The site on this target, a DUF1844 domain-containing protein from an Actinomycetota bacterium, posed a problem of mixed chemistry. Its mostly helical surface set greasy side chains among acidic and other polar ones, so an antibody Fv had to cover the former without leaving the latter short of partners. All structures and changes in binding described here were predicted by computation, not measured.

Target: MNMPNNSTTPQESEIDISEAAEALAETRQRLAEIPAEIVVVNHVMGLYELAAIHLSAQPPRLFEAALAIDAVACLVEGLEGRLGDEEATLKLALDNIRIAFVQIKDAMLKEEEETA

Starting design: VH: EVQLQESGPSLVKPSQTLSLTCSVTGDIFAQIMLSWIRKFPGNKLEYMGYILLNGNTGYHPSLKSRISITRDTSKNQHYLQLSSVTTEDTATYYCANFFQNYWGEGTLVTVSA VL: DIVLTQSPATLSVTPGDSVSLSCRASQSVSYYLHWYQQKSHESPRLLIKYAVFLQSGIPSRFSGSGSGTDFTLSINSVETEDFGMYFCQQVKSDPYTFGGGTKLEIK

The predicted pose of the binder on its target:
């Protein structure tokens, strides 16, 4: 009698799949209960933090920071009027991290000129 | 790693100006935009104001006539001045980044004759 | 100014208990409310942003819920390192304001 080639029993697979499906369903329901505006604002803040992390590196990772800053800019400017009461704060943060990026870039270029 | 450290006199007489320094070490991110927050006896917190990299400030309306937040980017320092202090200004003073996820250790300032 | 009222002022519990801390706003702040923890001799630590988003590095036993005027911070199975002060802050409108705090202490 040949043994099946399956690596798992159906009951074990069904139990693991059922537990994962319950966890996924609970996550979906939680997200559906929060207004999309709030979830989007939270993600924009995450991209801002990503930009700050790259600017804060030693040495600064300017290409990675630029991508994150551009993503924040696309969302904040592209969704103008749709980010609720936090929109003004996000615009302020975007303006300031853009200034920081330019200042860090200029400082790095001066160091290259002085050592060249 | 970013570190914020407040410094200044621990005792100030009424009617004088309270002057504090926030020194930033490590990365530059905390230097971009800084806030000052104070904690009164009895655990009340008050957001005092902020300064942006371009020098623009925003102040709590109740403090607007007495507060000045300035910075010196060449020294990685930010400054708080609060004029005409009274005993009601006794508090622990903190500097923090704009989004308040990095805080200094705080410094207690007592206003007493 | 938006007033935030935290209750209870003090909550005495035994490690392992589950607790809920309340923050009520004098007018709606939507989801624009943050929660902080401050242990003795330490600076405040951000736990939750926008009422419901747990910050990176914060234990999953912490959770936030609510919107509008009524907000709750929940701690499932309190641990000894959780004792200290808890503050809410509204960030909907200037001036941003804090609640009076709840002291979580060992029974």
């Amino acid at each position: 009698m040949n043994m099946p080639n399956n690596s798992t029993t159906p009951q074990e697979s069904e139990i693991d799949i059922s537990e994962a499906a319950e966890a996924l369903a609970e996550t979906r329901q939680r997200l559906a209960e929060i207004p999309a505006e709030i979830v989007v604002v939270n993600h924009v803040m995450g991209l801002y933090e990503l930009a700050a992390i790259h600017l804060s590196a030693q040495p600064p990772r300017l290409f990675e920071a630029a991508l994150a800053i551009d993503a924040v800019a696309c969302l904040v400017e592209g969704l103008e009027g749709r980010l609720g009461d936090e929109e003004a704060t996000l615009k302020l943060a975007l303006d300031n991290i853009r200034i920081a990026f330019v200042q860090i870039k200029d400082a790095m270029l001066k160091e290259e000129e002085e050592t060249a | 790693e970013v570190q914020l450290q407040e410094s200044g006199p621990s005792l100030v007489k009424p009617s004088q100006t309270l002057s504090l320094t926030c020194s930033v070490t490590g990365d530059i991110f905390a230097q971009i935009m800084l806030s000052w927050i104070r904690k009164f006896p009895g655990n009340k917190l008050e957001y005092m104001g902020y300064i942006l990299l371009n020098g623009n400030t925003g102040y709590h309306p109740s403090l607007k006539s007495r507060i000045s937040i300035t910075r010196d980017t060449s020294k990685n320092q930010h400054y708080l001045q609060l004029s005409s202090v009274t005993t009601e200004d006794t508090a622990t003073y903190y500097c923090a980044n704009f989004f308040q996820n990095y805080w200094g250790e705080g410094t207690l300032v007592t206003v007493s004759a | 100014d938006i007033v935030l009222t935290q209750s209870p002022a003090t909550l005495s519990v035994t490690p392992g208990d589950s607790v809920s801390l309340s923050c009520r706003a004098s007018q709606s702040v939507s989801y624009y409310l943050h929660w902080y923890q401050q242990k003795s001799h330490e600076s405040p630590r951000l736990l939750i942003k926008y009422a419901v988003f747990l910050q990176s590095g914060i234990p999953s036993r912490f959770s936030g819920s609510g919107s509008g005027t009524d907000f709750t911070l929940s701690i499932n199975s309190v641990e000894t390192e959780d004792f200290g002060m808890y503050f809410c802050q509204q960030v909907k409108s200037d001036p941003y304001t804090f609640g009076g705090g709840t002291k979580l202490e060992i029974k």

Heavy- and light-chain residues carry the prefixes H: and L:, and target residues have none. Numbering is sequential along each chain and follows no antibody scheme.

## Round 1: H:L53F

With H:L53F in the sequence, predicted affinity was about the same. This CDR-H2 leucine lay against I99, A100 and Q103, its backbone hydrogen-bonded to N96. Phenylalanine kept all of that and added packing on N96, apparently to little benefit, so leucine stayed.

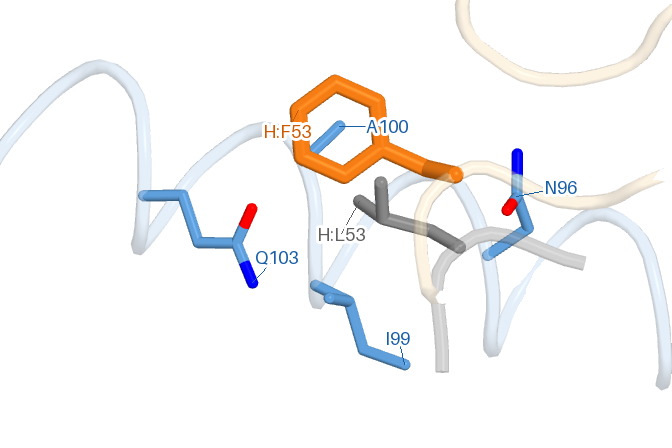
H:L53F beside N96, I99, A100 and Q103, with the old side chain gray, the new one orange and target residues blue. In every panel, a dashed line is a polar contact in that particular model; only those that persist from model to model count as bonds in the text.

## Round 2: L:Y32K

The L:Y32K variant fell far short of the working design in predicted binding. In CDR-L1, the tyrosine packed against I38, D85 and E86 and hydrogen-bonded to E37 and the backbone of D85. Lysine might seem suited to such acidic neighbors, but the variant could not be placed reliably on the target. Charge was probably no substitute for a ring that both packed and positioned a hydroxyl.

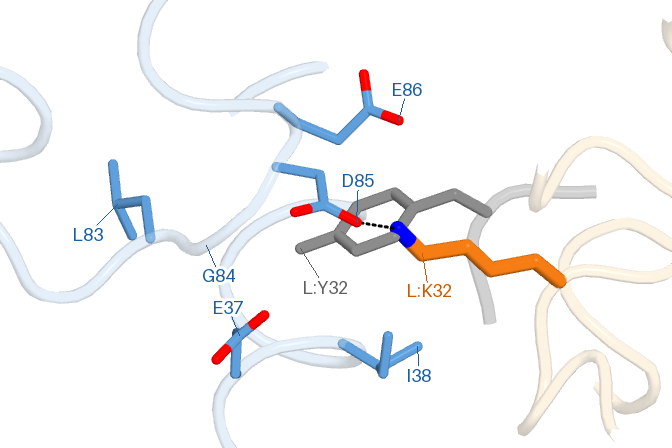
L:Y32K with E37, I38, D85 and E86.

## Round 3: H:Y50H

The computed outcome of H:Y50H was a loss of binding. This CDR-H2 tyrosine only grazed L92, yet histidine left the binding arrangement uncertain. So slight a contact does not explain the loss; the tyrosine may have supported the antibody's own loops.

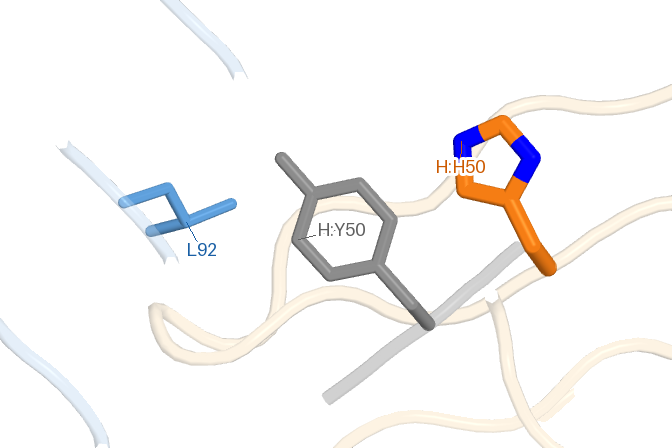
H:Y50H near L92.

## Round 4: H:F29I

Judged against the working design, H:F29I improved predicted binding. The CDR-H1 phenylalanine rested on Y48 and A52, and isoleucine kept both while also reaching I97. Next door, H:I28 gained packing on L55 and a backbone hydrogen bond to S56. The smaller, branched side chain may have let the loop settle more snugly against the helices. The swap was carried forward.

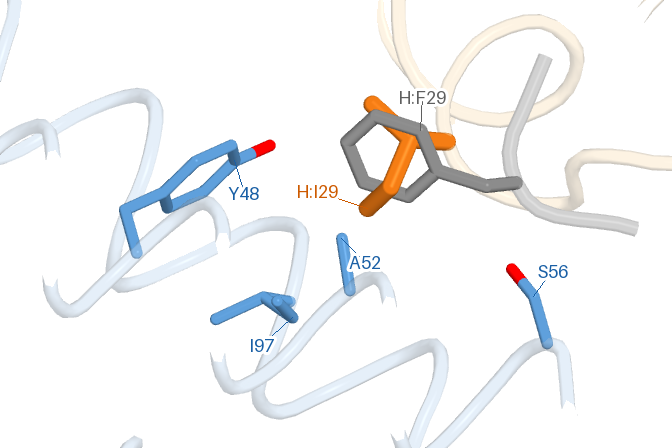
H:F29I among Y48, A52, S56 and I97.

## Round 5: L:V52F

L:V52F made the antibody bind worse in the model. The CDR-L2 valine touched I34, while phenylalanine touched both I34 and R30, and H:N101 gained a hydrogen bond to E49. These additions do not account for the decline, though the ring may have been an awkward fit. Valine was retained.

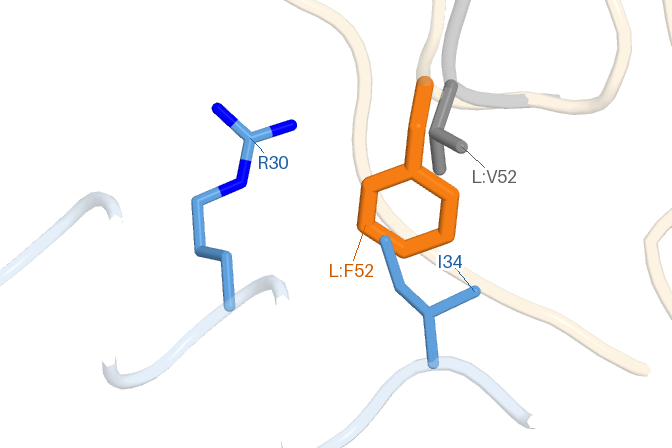
L:V52F beside R30 and I34.

## Round 6: L:Y32E

Once L:Y32E was in place, expected affinity was far lower. No trustworthy complex emerged to replace the tyrosine's packing and hydrogen bonds. Glutamate could have been repelled by E37, D85 and E86, but lysine had also fared badly, which pointed to the missing tyrosine as the shared cause.

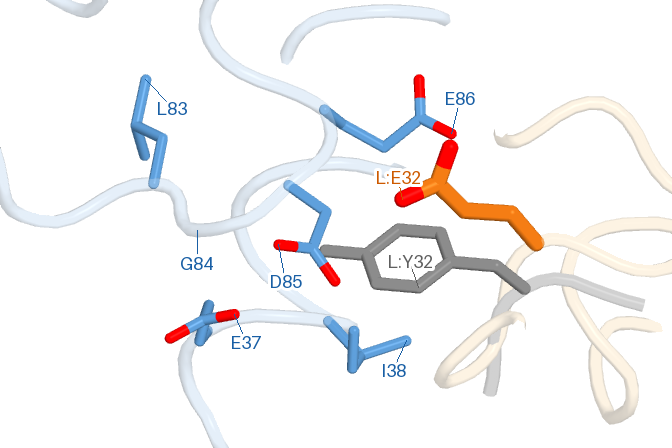
L:Y32E with E37, I38, D85 and E86.

## Round 7: L:Y96P

The L:Y96P variant outperformed the working design in predicted binding. This CDR-L3 tyrosine only brushed T89, and proline made no lasting target contact. Elsewhere, H:M33 moved from N96 to Y48, H:N54 gained packing on N96, L:Y50 reached I38, and H:I28 left I104. The benefit was probably indirect: proline restricts the backbone and takes less room, which may have changed how the two chains sat on the target. It joined H:F29I in the working design.

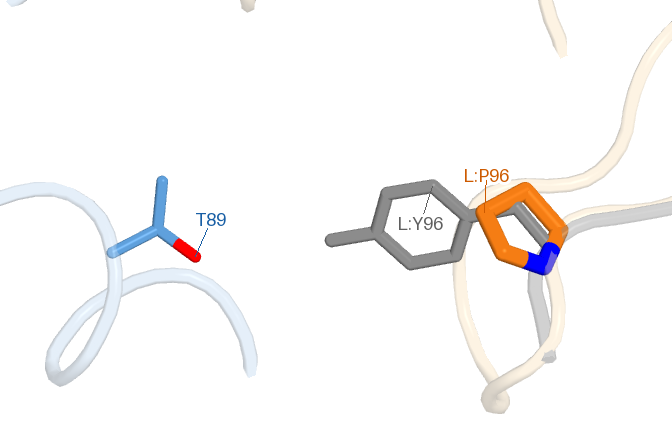
L:Y96P near T89.

## Round 8: H:N101R

For H:N101R, the predicted result was weaker binding. The CDR-H3 asparagine hydrogen-bonded to E49, and arginine turned this into a salt bridge. However, H:D27 lost S56 and H:I29 lost E49, while H:I28 and H:M33 regained I104 and N96. Accommodating the longer side chain may have shifted CDR-H1 at a cost the ion pair could not repay, and asparagine stayed.

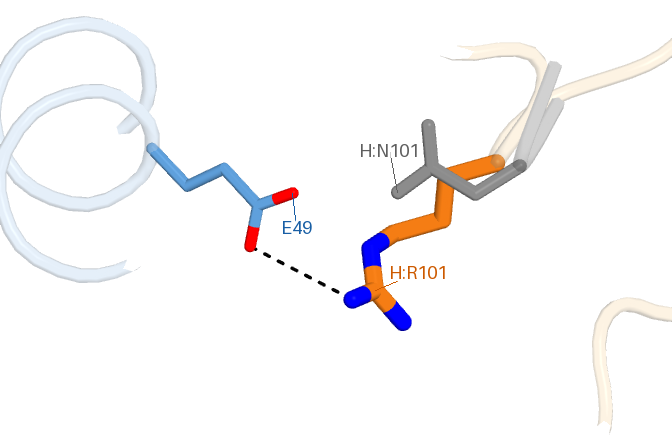
H:N101R beside E49.

## Round 9: L:S30D

Relative to the working design, L:S30D left modelled binding essentially unchanged. The CDR-L1 serine had no consistent partner on the target, and aspartate brought a negative charge close to D85. Water may have screened the repulsion at this edge of the interface. The swap was not kept.

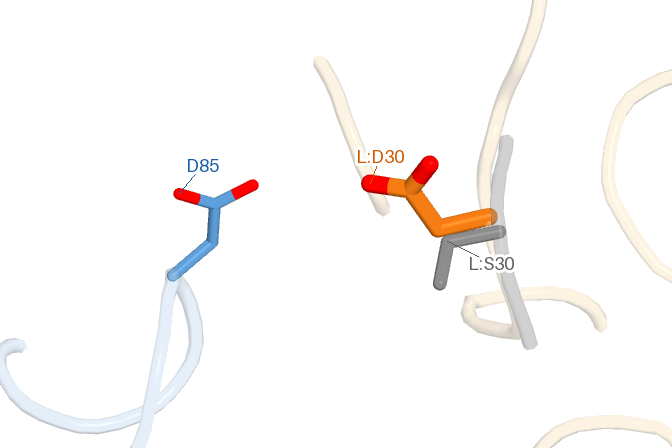
L:S30D near D85.

## Round 10: L:Y50V

L:Y50V made the antibody a much poorer predicted binder. This CDR-L2 tyrosine spanned I38, V41, M45 and E86 and hydrogen-bonded to E86, whereas valine reached only M45. Although H:F98 picked up A93, CDR-H1 lost its hydrogen bonds to S56 and its packing on L55. Being hydrophobic was apparently insufficient without the tyrosine's reach and polar tip.

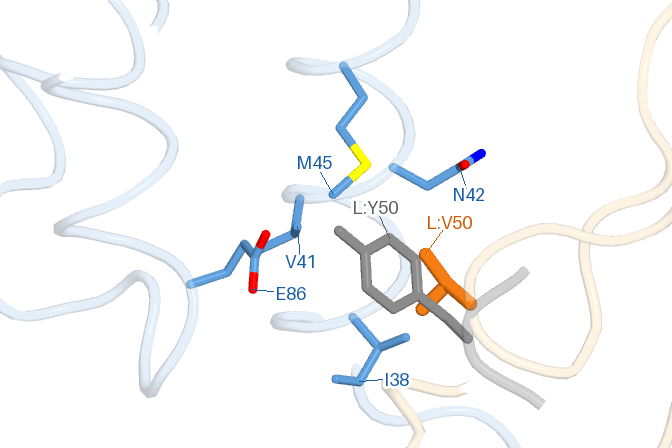
L:Y50V among I38, V41, N42, M45 and E86.

## Round 11: H:N54K

With H:N54K in the sequence, computed affinity was roughly level. The CDR-H2 asparagine packed on N96 and made a backbone hydrogen bond to it; lysine lay against I99 instead. H:I28 gained A52 and H:M33 regained N96, while H:D27 lost S56 and H:I29 lost E49. The exchanges seemed to balance, and asparagine remained.

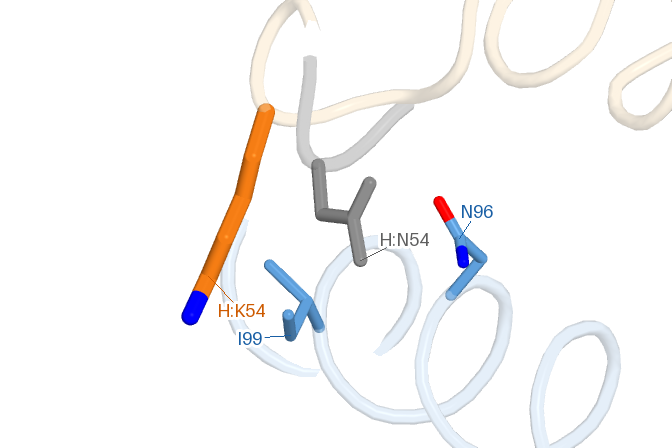
H:N54K beside N96 and I99.

## Round 12: L:Y50D

The L:Y50D variant greatly underperformed the working design in modelled binding, and its position on the target was unresolved. Aspartate was too short to replace the ring across I38, V41 and M45, and would have offered like charge to E86. Since neutral valine had also done badly, repulsion was at most part of the likely explanation.

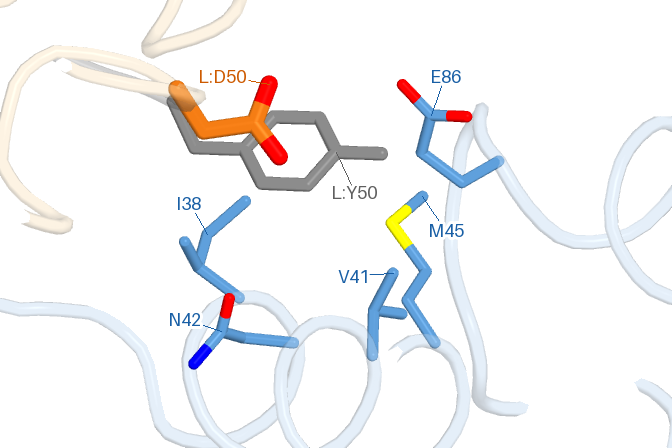
L:Y50D among I38, V41, N42, M45 and E86.

## Round 13: H:D27K

The outcome of H:D27K was a drop in predicted binding. The CDR-H1 aspartate packed against S56 and hydrogen-bonded to it, while lysine lay on Q58. H:I28 also lost its backbone bond to S56, and H:I29 left Y48 and E49. Gains by H:M33 on N96 and H:L53 on Q103 did not appear to compensate. Aspartate, which probably helped to hold the loop in place, was retained.

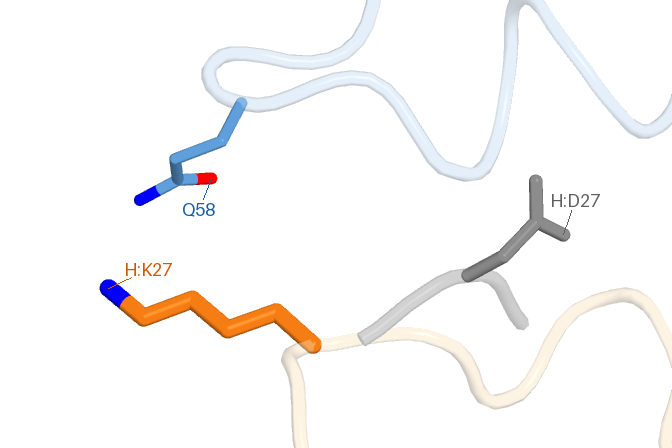
H:D27K near Q58, with the old binder laid onto the new pose.

## Round 14: H:L53F

Against the working design, now carrying H:F29I and L:Y96P, H:L53F sharply diminished predicted binding. Phenylalanine kept the leucine's contacts with N96, I99 and A100, including the backbone hydrogen bond, and added Q103. H:I28 regained I104 and H:I29 lost E49. These small shifts do not explain so large a fall. The same swap had been neutral in round 1, so tolerance for the ring seemed to depend on the rest of the antibody.

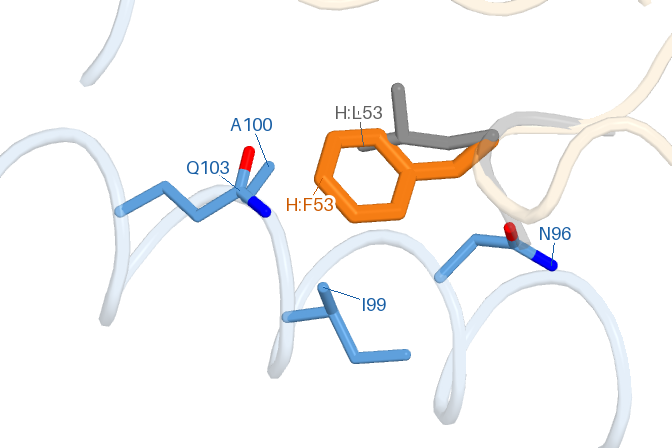
H:L53F beside N96, I99, A100 and Q103.

## Round 15: L:F53S

L:F53S made the antibody bind far less well in the prediction. The CDR-L2 phenylalanine covered I38, V39 and N42, and serine exchanged that packing for a hydrogen bond to N42. A polar bond that water could also supply was probably poor payment for uncovering a hydrophobic patch.

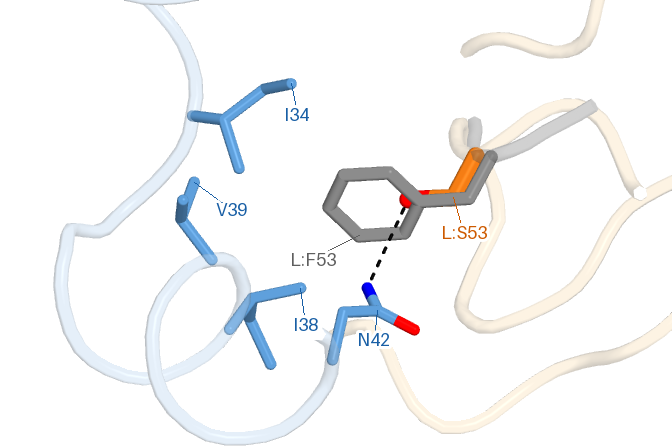
L:F53S with I34, I38, V39 and N42.

## Round 16: L:K49F

Once L:K49F was introduced, predicted affinity was much lower. This framework lysine had formed a salt bridge with E49 in the starting design, but by now only skimmed N42, M45 and E49. With phenylalanine, no dependable binding geometry was found. Those light contacts leave the cause open, though lost charge complementarity or crowding by the ring could have contributed.

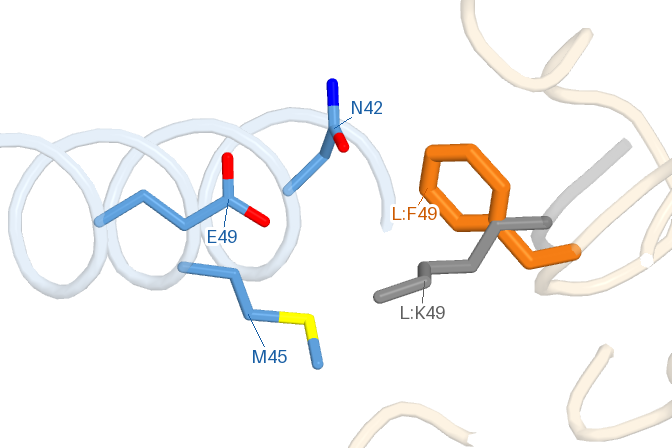
L:K49F near N42, M45 and E49.

## The resulting design

The best design was the one from round 7, carrying H:F29I and L:Y96P. Its predicted binding was far better than that of the start, and its interface was modelled with confidence.

Final design: VH: EVQLQESGPSLVKPSQTLSLTCSVTGDIIAQIMLSWIRKFPGNKLEYMGYILLNGNTGYHPSLKSRISITRDTSKNQHYLQLSSVTTEDTATYYCANFFQNYWGEGTLVTVSA VL: DIVLTQSPATLSVTPGDSVSLSCRASQSVSYYLHWYQQKSHESPRLLIKYAVFLQSGIPSRFSGSGSGTDFTLSINSVETEDFGMYFCQQVKSDPPTFGGGTKLEIK

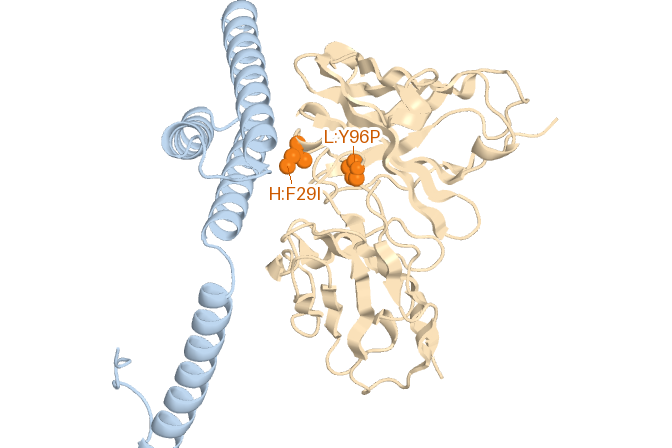
The whole final complex, with the target pale blue, the binder pale orange and side chains that differ from the start as orange spheres.

## What the target wanted

The predictions favored three light-chain aromatics: L:Y32 against I38, D85 and E86, L:Y50 across I38, V41 and M45 with a hydrogen bond to E86, and L:F53 over I38 and V39. On the heavy chain, they favored aliphatic side chains at H:I29, against Y48 and A52, and H:L53, against I99 and A100, with short polar ones at H:D27 for S56 and H:N101 for E49. H:F99 on M45, Y48, T89 and A93, H:I32 on I97 and A100, and the L:K92 salt bridge to D85 also contributed contacts, but were never varied.

Where direct contact was slight or absent, the models preferred L:P96, H:Y50 and L:K49, while L:S30 and the contacting H:N54 each tolerated the one swap tried. The changes to avoid were shrinking or charging the three aromatics, putting phenylalanine at L:V52 or H:L53, and placing long cations at H:D27 or H:N101. Although the site was acidic, no added positive charge improved predicted binding, and fit appeared to matter more.